# Side-chain changes in a minibinder against an HTH crp-type domain-containing protein

An isoleucine on a target helix, ringed by leucine and tyrosine side chains from the binder, marked one end of the site. From there a largely nonpolar surface ran to a glutamate on a strand. The target was an HTH crp-type domain-containing protein from unclassified Limnohabitans, and the binder had 76 residues. All structures and binding outcomes here were computed, not measured.

Target sequence: MFSIEHSNLTETVRLTMTGTYTSPPCPPDNTHPLSARDLASFGQPTVGVFSVTLSQNSLFTQLTDIEQTLLQALCEPVALKAGQMLNPQASDTAAQVYFLTGATVALMVQGGPRSSLAVGLLGSDSAAGLEYALNASTPQLQFRVQTTGHAWGVKASVFRALMLQNPHMLGIVSHHLWQLVEHVAAVAACMQTLDIRARLAAWLVLSAEKAQTTTLHLTHEHLAHMLGVRRVSITLAAGELRDMGLLRYTRGQLHILDLSGLKKAHQPH

Starting binder: MTPREQIFALLDKYPDDPLKLALMASLLIVDDPDSGLSKARKQRVLDAAERLTEQYPFDPPERDILAFVRAAVDAE

This is the structural model for those sequences.
């Protein structure tokens, strides 16, 4: 159980992850394909050891020490699993705000009954569910976990109450929401200007940066869902990137072999 | 006066003090029966608030409200 009742939260959750969530980097390619140790190191939550502190979230660290202390006491550590929908069908009273500390979360929009795609990716620089704290939620925007990992959750109504009585906190959240608009706009521009291979390259770069690792547990089916294309299109595009020496795909893991080269590949041609 | 009324009176008195605003907002949340917080979580917030009153200059009315809310939560 991830209970931090009456314990010193800082002491309990600072076991191994000071600074960045350092899931082990993609090991040097001197190992056999996937080991249990490699998988356990990549974003897997460890029951009873929650080594990620809320101070690893850069939105949280913009708060004053006093605000951080009080907000942290209101939060609970949570493990998020890839594929999980955040706040599915939640009312405003049941919704959570998640400060991300290791998990990454895709912003999904519905284009039609069988058509959804990601318009952004959130990492430890952000929180998911802020729209519930602002009474501005809409069914058109949904949040889906891409990378298994940790976060800190607080009831949206509780966060709203704290925020509305604290104009400094509201200002920080407001500025962050504008930065999110800029992020979504940049992703939208990529979607309208790039072919599928370049879009896949851009999404993988973004995913590696947000997850702070070059080893990603992303299936072709998941990537097709994120990019709003058929799975076969991802398989062909990923094959081209692999043939260029930019990535390797083994048993449910995607390894970025050359991040700089992958960044160049998201340009047309 | 209820703790809620006392908290709002203090918020009106110190509208630009972020230390007092954050503390009072936290006490409003803890005192709210509809917050959905467990007793253990309420006690964790109060422990944090009490540590802050040892580190920063709070006046007797703020300390009195904190103690009142603590007593109410402990009695739950």
């Amino acid at each position: 159980m991830f209970s931090i009742e009456h314990s010193n939260l800082t002491e309990t959750v600072r076991l191994t992850m000071t600074g960045t969530y350092t899931s082990p980097p993609c090991p040097p390619d001197n190992t056999h394909p996937l080991s249990a140790r490699d998988l356990a190191s990549f974003g897997q939550p460890t029951v009873g050891v929650f080594s990620v502190t809320l101070s690893q979230n850069s939105l949280f660290t913009q708060l004053t020490d006093i605000e951080q202390t009080l907000l942290q006491a209101l939060c609970e550590p949570v493990a998020l699993k890839a594929g999980q929908m955040l706040n599915p069908q939640a009312s405003d009273t049941a919704a959570q705000v998640y400060f991300l500390t290791g998990a990454t979360v895709a912003l999904m929009v519905q284009g039609g009954p069988r058509s959804s795609l990601a318009v952004g990716l959130l990492g430890s620089d952000s929180a998911a569910g802020l729209e519930y704290a602002l009474n501005a939620s809409t069914p058109q925007l949904q949040f889906r976990v891409q990378t298994t990992g940790h976060a800190w959750g607080v009831k949206a109504s509780v966060f709203r109450a704290l925020m509305l009585q604290n104009p400094h906190m509201l200002g920080i959240v407001s500025h962050h929401l504008w930065q999110l608009v800029e992020h979504v706009a940049a992703v939208a521009a990529c979607m309208q200007t790039l072919d599928i291979r370049a879009r896949l390259a851009a999404w993988l770069v973004l995913s590696a940066e947000k997850a702070q690792t070059t080893t990603l547990h992303l299936t072709h089916e998941h990537l097709a869902h994120m990019l709003g294309v058929r799975r076969v299109s991802i398989t062909l595009a990923a094959g081209e990137l692999r043939d260029m020496g930019l990535l390797r795909y083994t048993r449910g893991q995607l390894h970025i072999l050359d991040l700089s080269g992958l960044k160049k590949a998201h340009q047309p041609h | 006066m209820t703790p809620r009324e006392q908290i709002f009176a203090l918020l009106d008195k110190y509208p630009d003090d972020p230390l007092k605003l954050a503390l009072m907002a936290s006490l409003l949340i803890v005192d709210d029966p509809d917050s959905g917080l467990s007793k253990a979580r309420k006690q964790r917030v109060l422990d944090a608030a009490e540590r802050l009153t040892e580190q920063y200059p709070f006046d007797p009315p703020e300390r009195d409200i904190l103690a009142f809310v603590r007593a109410a939560v402990d009695a739950e």

Each variant was built on and compared with the reference, the best design up to that point. Changed positions are always the binder's.

## R to M at position 44

R44, on helix 3, formed a salt bridge with target E76 and hydrogen-bonded to the backbone of A73 and C75. With methionine, computed binding went down. M44 only grazed target F42 and A73, and although binder R41 took over the backbone bonds, this apparently did not compensate for the lost charge pair.

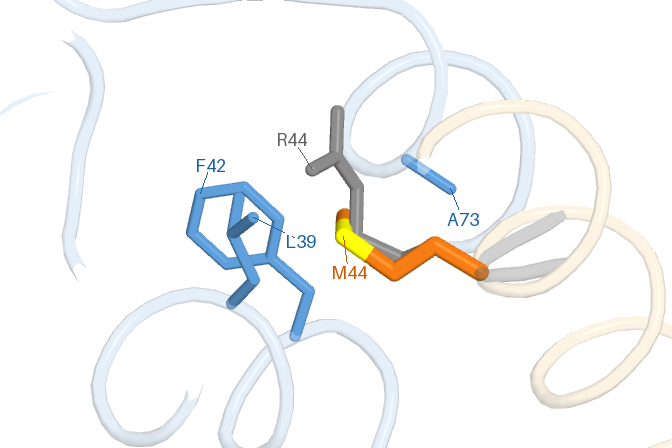
R to M at position 44, with the old side chain gray, the new one orange, and target L39, F42 and A73 blue. Each close-up shows one of several predicted models, with close polar atoms joined by dashes; the discussion ignores those that don't recur across predictions.

## Y to Q at position 56

The loop residue Y56 rested against target I66. The glutamine variant scored below the reference and could not be placed reliably. A flexible polar side chain probably covered the isoleucine less well than an aromatic ring.

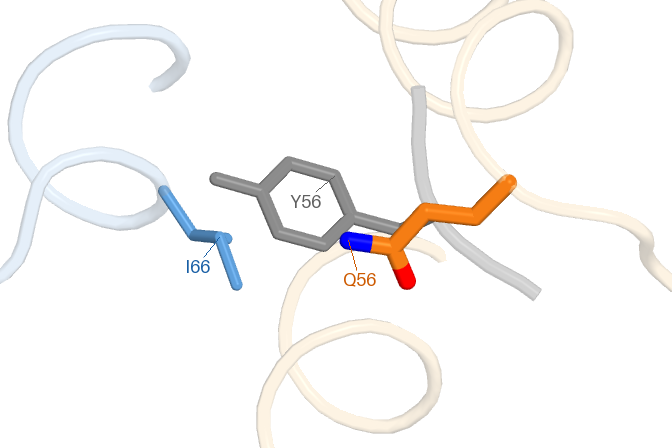
Y to Q at position 56, beside target I66.

## S to L at position 26 and D to S at position 47

S26, on helix 2, touched target L70, while D47, on helix 3, had no consistent target partner. The pair underperformed in silico, with no dependable bound arrangement. Leucine may have crowded L70, but neither change was tested alone.

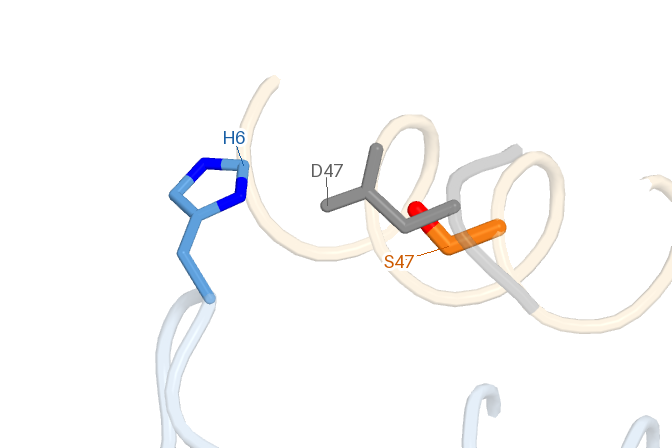
D to S at position 47, with target H6.

## R to I at position 41 and R to M at position 44

Both helix 3 arginines formed salt bridges with target E76, and R41 also lay against L74. Computed binding fell sharply, and the binder's placement became uncertain. The drop exceeded that for M44 alone, plausibly because neither position could now pair with the glutamate.

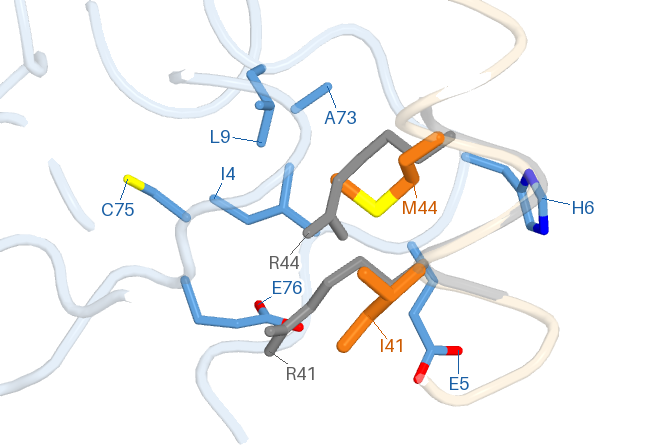
R to I at position 41 and R to M at position 44, with target A73, C75 and E76.

## L to R at position 21

L21, on helix 2, made only glancing contact with target Q165 and P167. Arginine scored far above the starting design, and this variant became the reference. R21 hydrogen-bonded to the Q165 backbone and lay against P167, while binder L11 and F58 gained contact with target Q165 and I66, respectively. The long side chain probably helped by offering a backbone carbonyl the donor that leucine lacked.

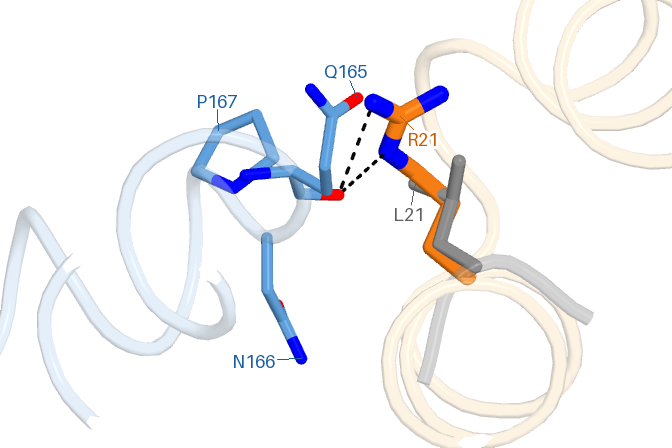
L to R at position 21, near target Q165, N166 and P167.

## R to A at position 44 and L to F at position 52

R44 engaged target A73, C75 and E76, and L52, further along helix 3, sat against I66, T69 and L70. This variant underperformed by a wide margin in silico. A44 scarcely reached A73, F52 traded L70 for D65, and binder Y56 and F58 lost target I66. Both the missing salt bridge and a poorly fitting ring may have contributed.

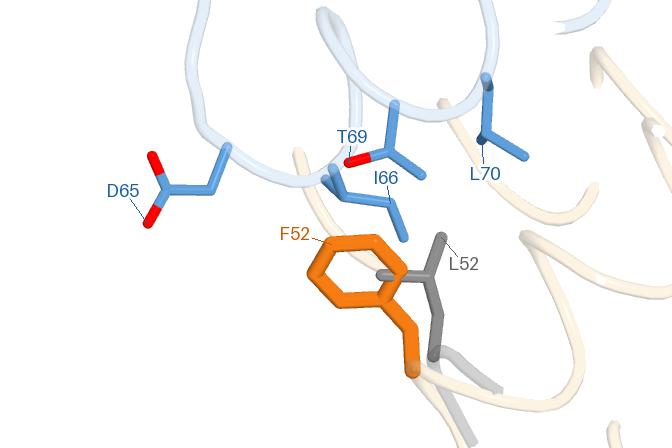
L to F at position 52, among target D65, I66, T69 and L70.

## S to W at position 35

S35, in a loop, made a backbone hydrogen bond to target K155. Tryptophan lowered computed binding. It kept that bond and added contact with target S157, V158 and A161, but binder L37 came away from target L74. The bulky ring may have disturbed neighbouring packing enough to outweigh its own contacts.

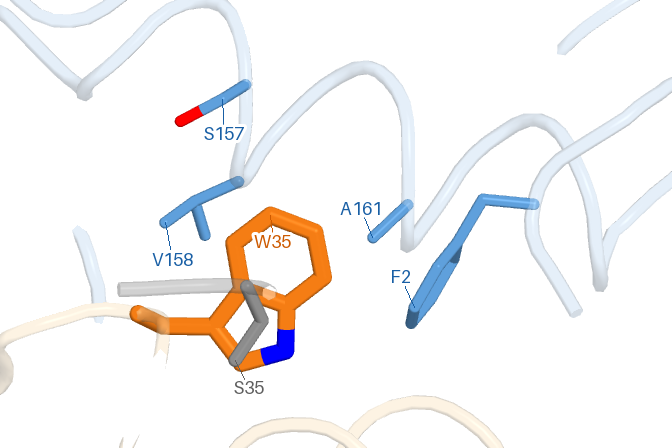
S to W at position 35, with target F2, S157, V158 and A161.

## R to N at position 41 and A to H at position 48

In the reference, R41 paired with target E76 and bonded to the L74 backbone, while A48, also on helix 3, brushed T69 and A73. The variant scored far below it and yielded no trustworthy complex. Asparagine is short and uncharged, and histidine may have lacked room, but their effects could not be separated.

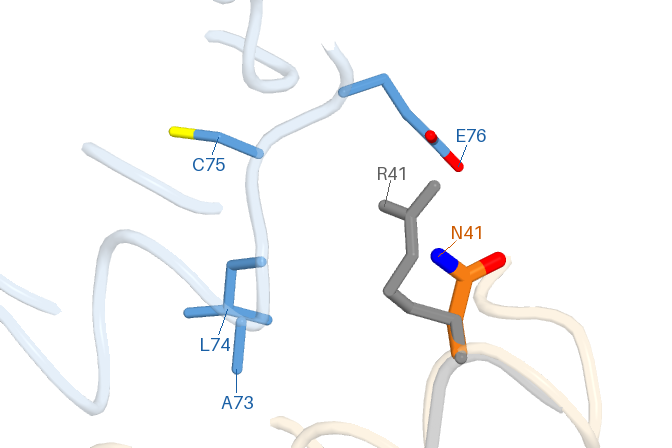
R to N at position 41, beside target A73, L74, C75 and E76.

## L to D at position 19 and S to A at position 26

On helix 2, L19 touched target I66 and S26 touched L70. Computed binding went up, and both changes joined R21 in the reference. D19 retained I66 and hydrogen-bonded to target T64, A26 retained L70, and binder P18 gained a backbone hydrogen bond to target N166. Aspartate plausibly suited the polar rim, and small, helix-favoring alanine the nonpolar surface, although neither could be credited alone.

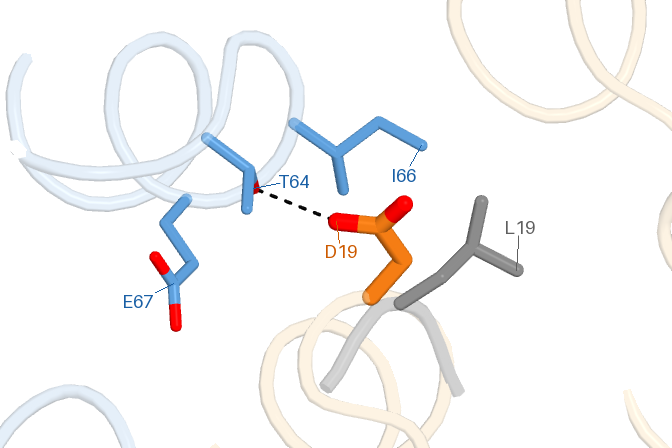
L to D at position 19, near target T64, I66 and E67.

## R to T at position 21 and A to N at position 22

R21 engaged the target's Q165 backbone and P167, and its neighbour A22 touched E67. Together the changes scored below the reference. T21 touched Q165 without bonding to it, and N22 hydrogen-bonded to target N166. Binder L11 lost Q165, and binder P18 lost N166 and H168, suggesting that the new bond was a poor exchange for the earlier network.

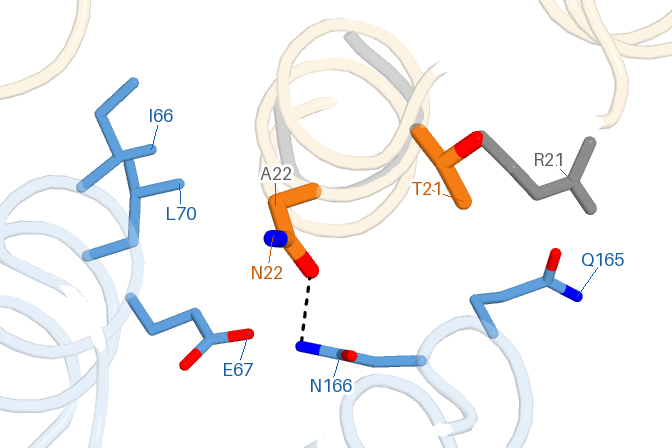
R to T at position 21 and A to N at position 22, with target E67, Q165 and N166.

## R to K at position 21 and I to T at position 29

R21 bonded to the target's Q165 backbone, while I29, also on helix 2, nestled among L74, V158, A161 and L162. Computed binding dropped steeply, leaving no reliable placement. Threonine would have put a hydroxyl in a nonpolar pocket, and lysine may not have reproduced arginine's bonding geometry; either could have been responsible.

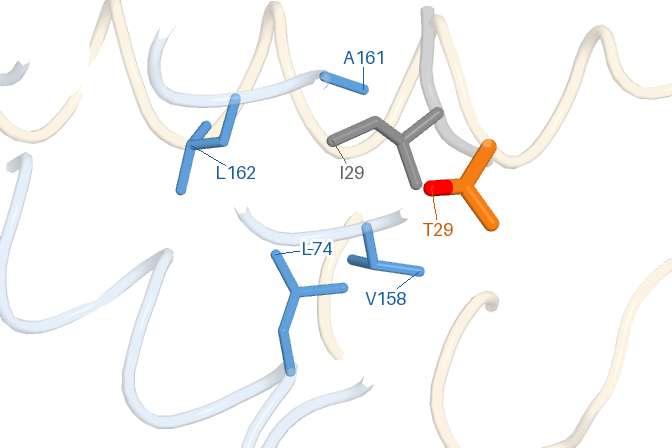
I to T at position 29, among target L74, V158, A161 and L162.

## L to I at position 37

The loop residue L37 lay just within reach of target L74 and V158. Isoleucine scored about level with the reference and was not carried forward. I37 settled against V158, but exchanging such similar side chains seemed to matter little.

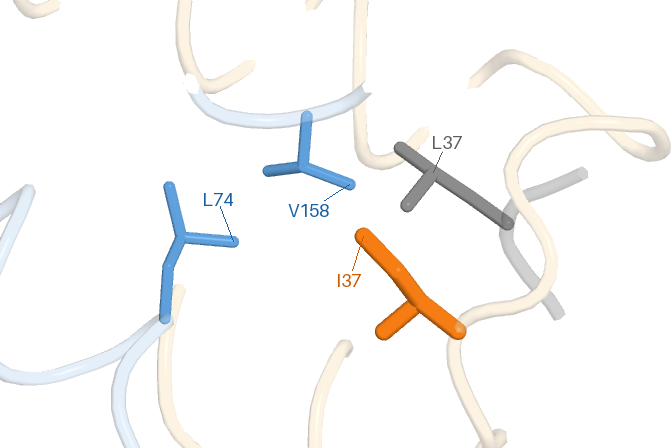
L to I at position 37, beside target L74 and V158.

## R to M at position 41

R41 still formed its salt bridge with target E76 and its hydrogen bond to the L74 backbone. Methionine left computed binding essentially unchanged, and arginine was retained. M41 lay against E76, and binder L37 regained target L74. This packing may have offset the lost polar bonds, so the earlier drops with the shorter isoleucine and asparagine could not be assigned simply to the charge at this position.

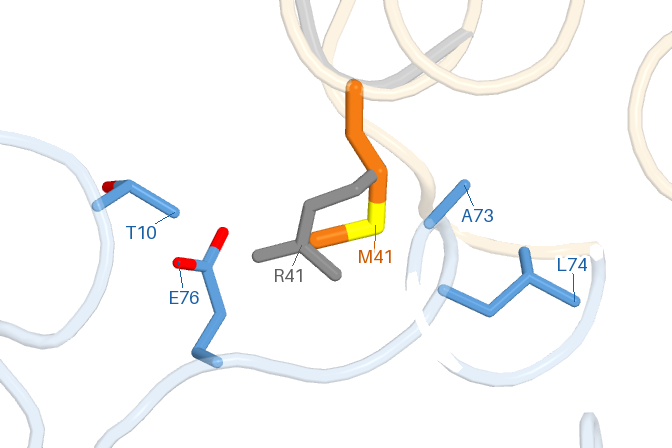
R to M at position 41, with target T10, A73, L74 and E76.

## V to I at position 45 and L to F at position 52

On helix 3, V45 contacted target A73 and L74, and L52 contacted I66, T69 and L70. The larger pair scored far below the reference. I45 kept valine's partners, but F52 lost L70 and binder F58 lost target I66. These losses occurred in both F52 variants, casting suspicion on the ring, although it was never tested alone.

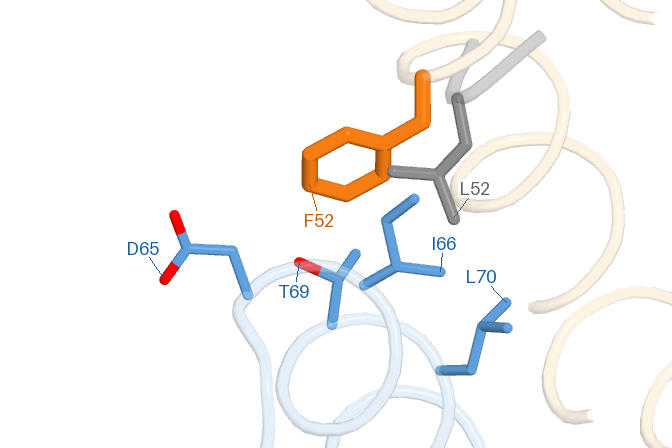
L to F at position 52, with target D65, I66, T69 and L70.

## R to F at position 44

In this reference, R44 hydrogen-bonded to the target's A73 backbone but no longer paired with E76. Phenylalanine performed about equally in silico and was not adopted. F44 rested against A73. Arginine may have been easier to replace once its salt bridge was absent, or the ring may have packed better than methionine or alanine had.

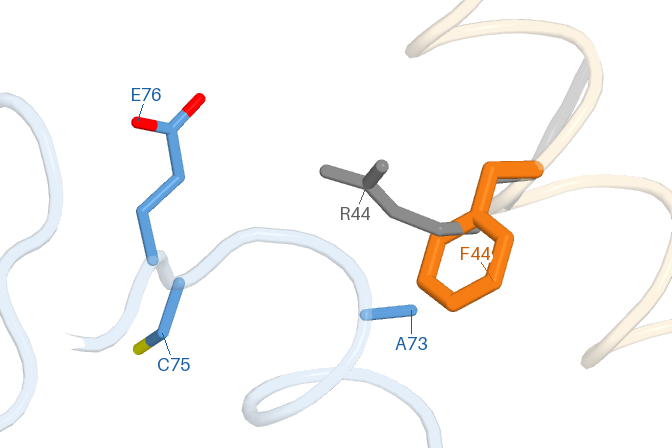
R to F at position 44, near target A73, C75 and E76.

## L to D at position 19, L to R at position 21 and S to A at position 26

The best design overall carried these three changes. It scored far above the start in computed binding, and its interface was predicted with confidence.

Final binder: MTPREQIFALLDKYPDDPDKRALMAALLIVDDPDSGLSKARKQRVLDAAERLTEQYPFDPPERDILAFVRAAVDAE

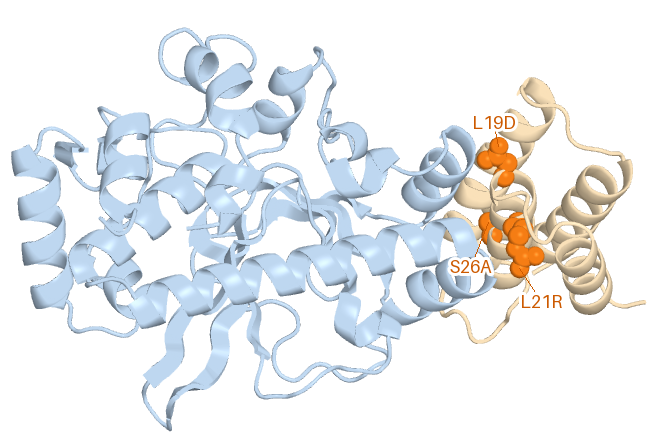
The final complex, with the target pale blue, the binder pale orange and the side chains that differ from the start as orange spheres.

The predictions favored a closely fitted nonpolar centre: binder I29 among target L74, V158, A161 and L162, a small residue at 26 against L70, V45 against A73 and L74, and L52, Y56 and F58 around I66. At the rim they favored hydrogen-bonding side chains, above all arginine at 21 reaching the target's Q165 backbone, and also aspartate at 19 near T64 when combined with A26. Near target E76, they favored keeping an arginine at 41 or 44; the final design tolerated M41 or F44 separately, whereas the start did not tolerate M44.

The predictions disfavored glutamine at 56, tryptophan at 35 and the removal of both arginines near E76. On the weaker evidence of paired changes, they also argued against replacing R21, making position 29 polar, or adding bulk at 26, 48 or 52.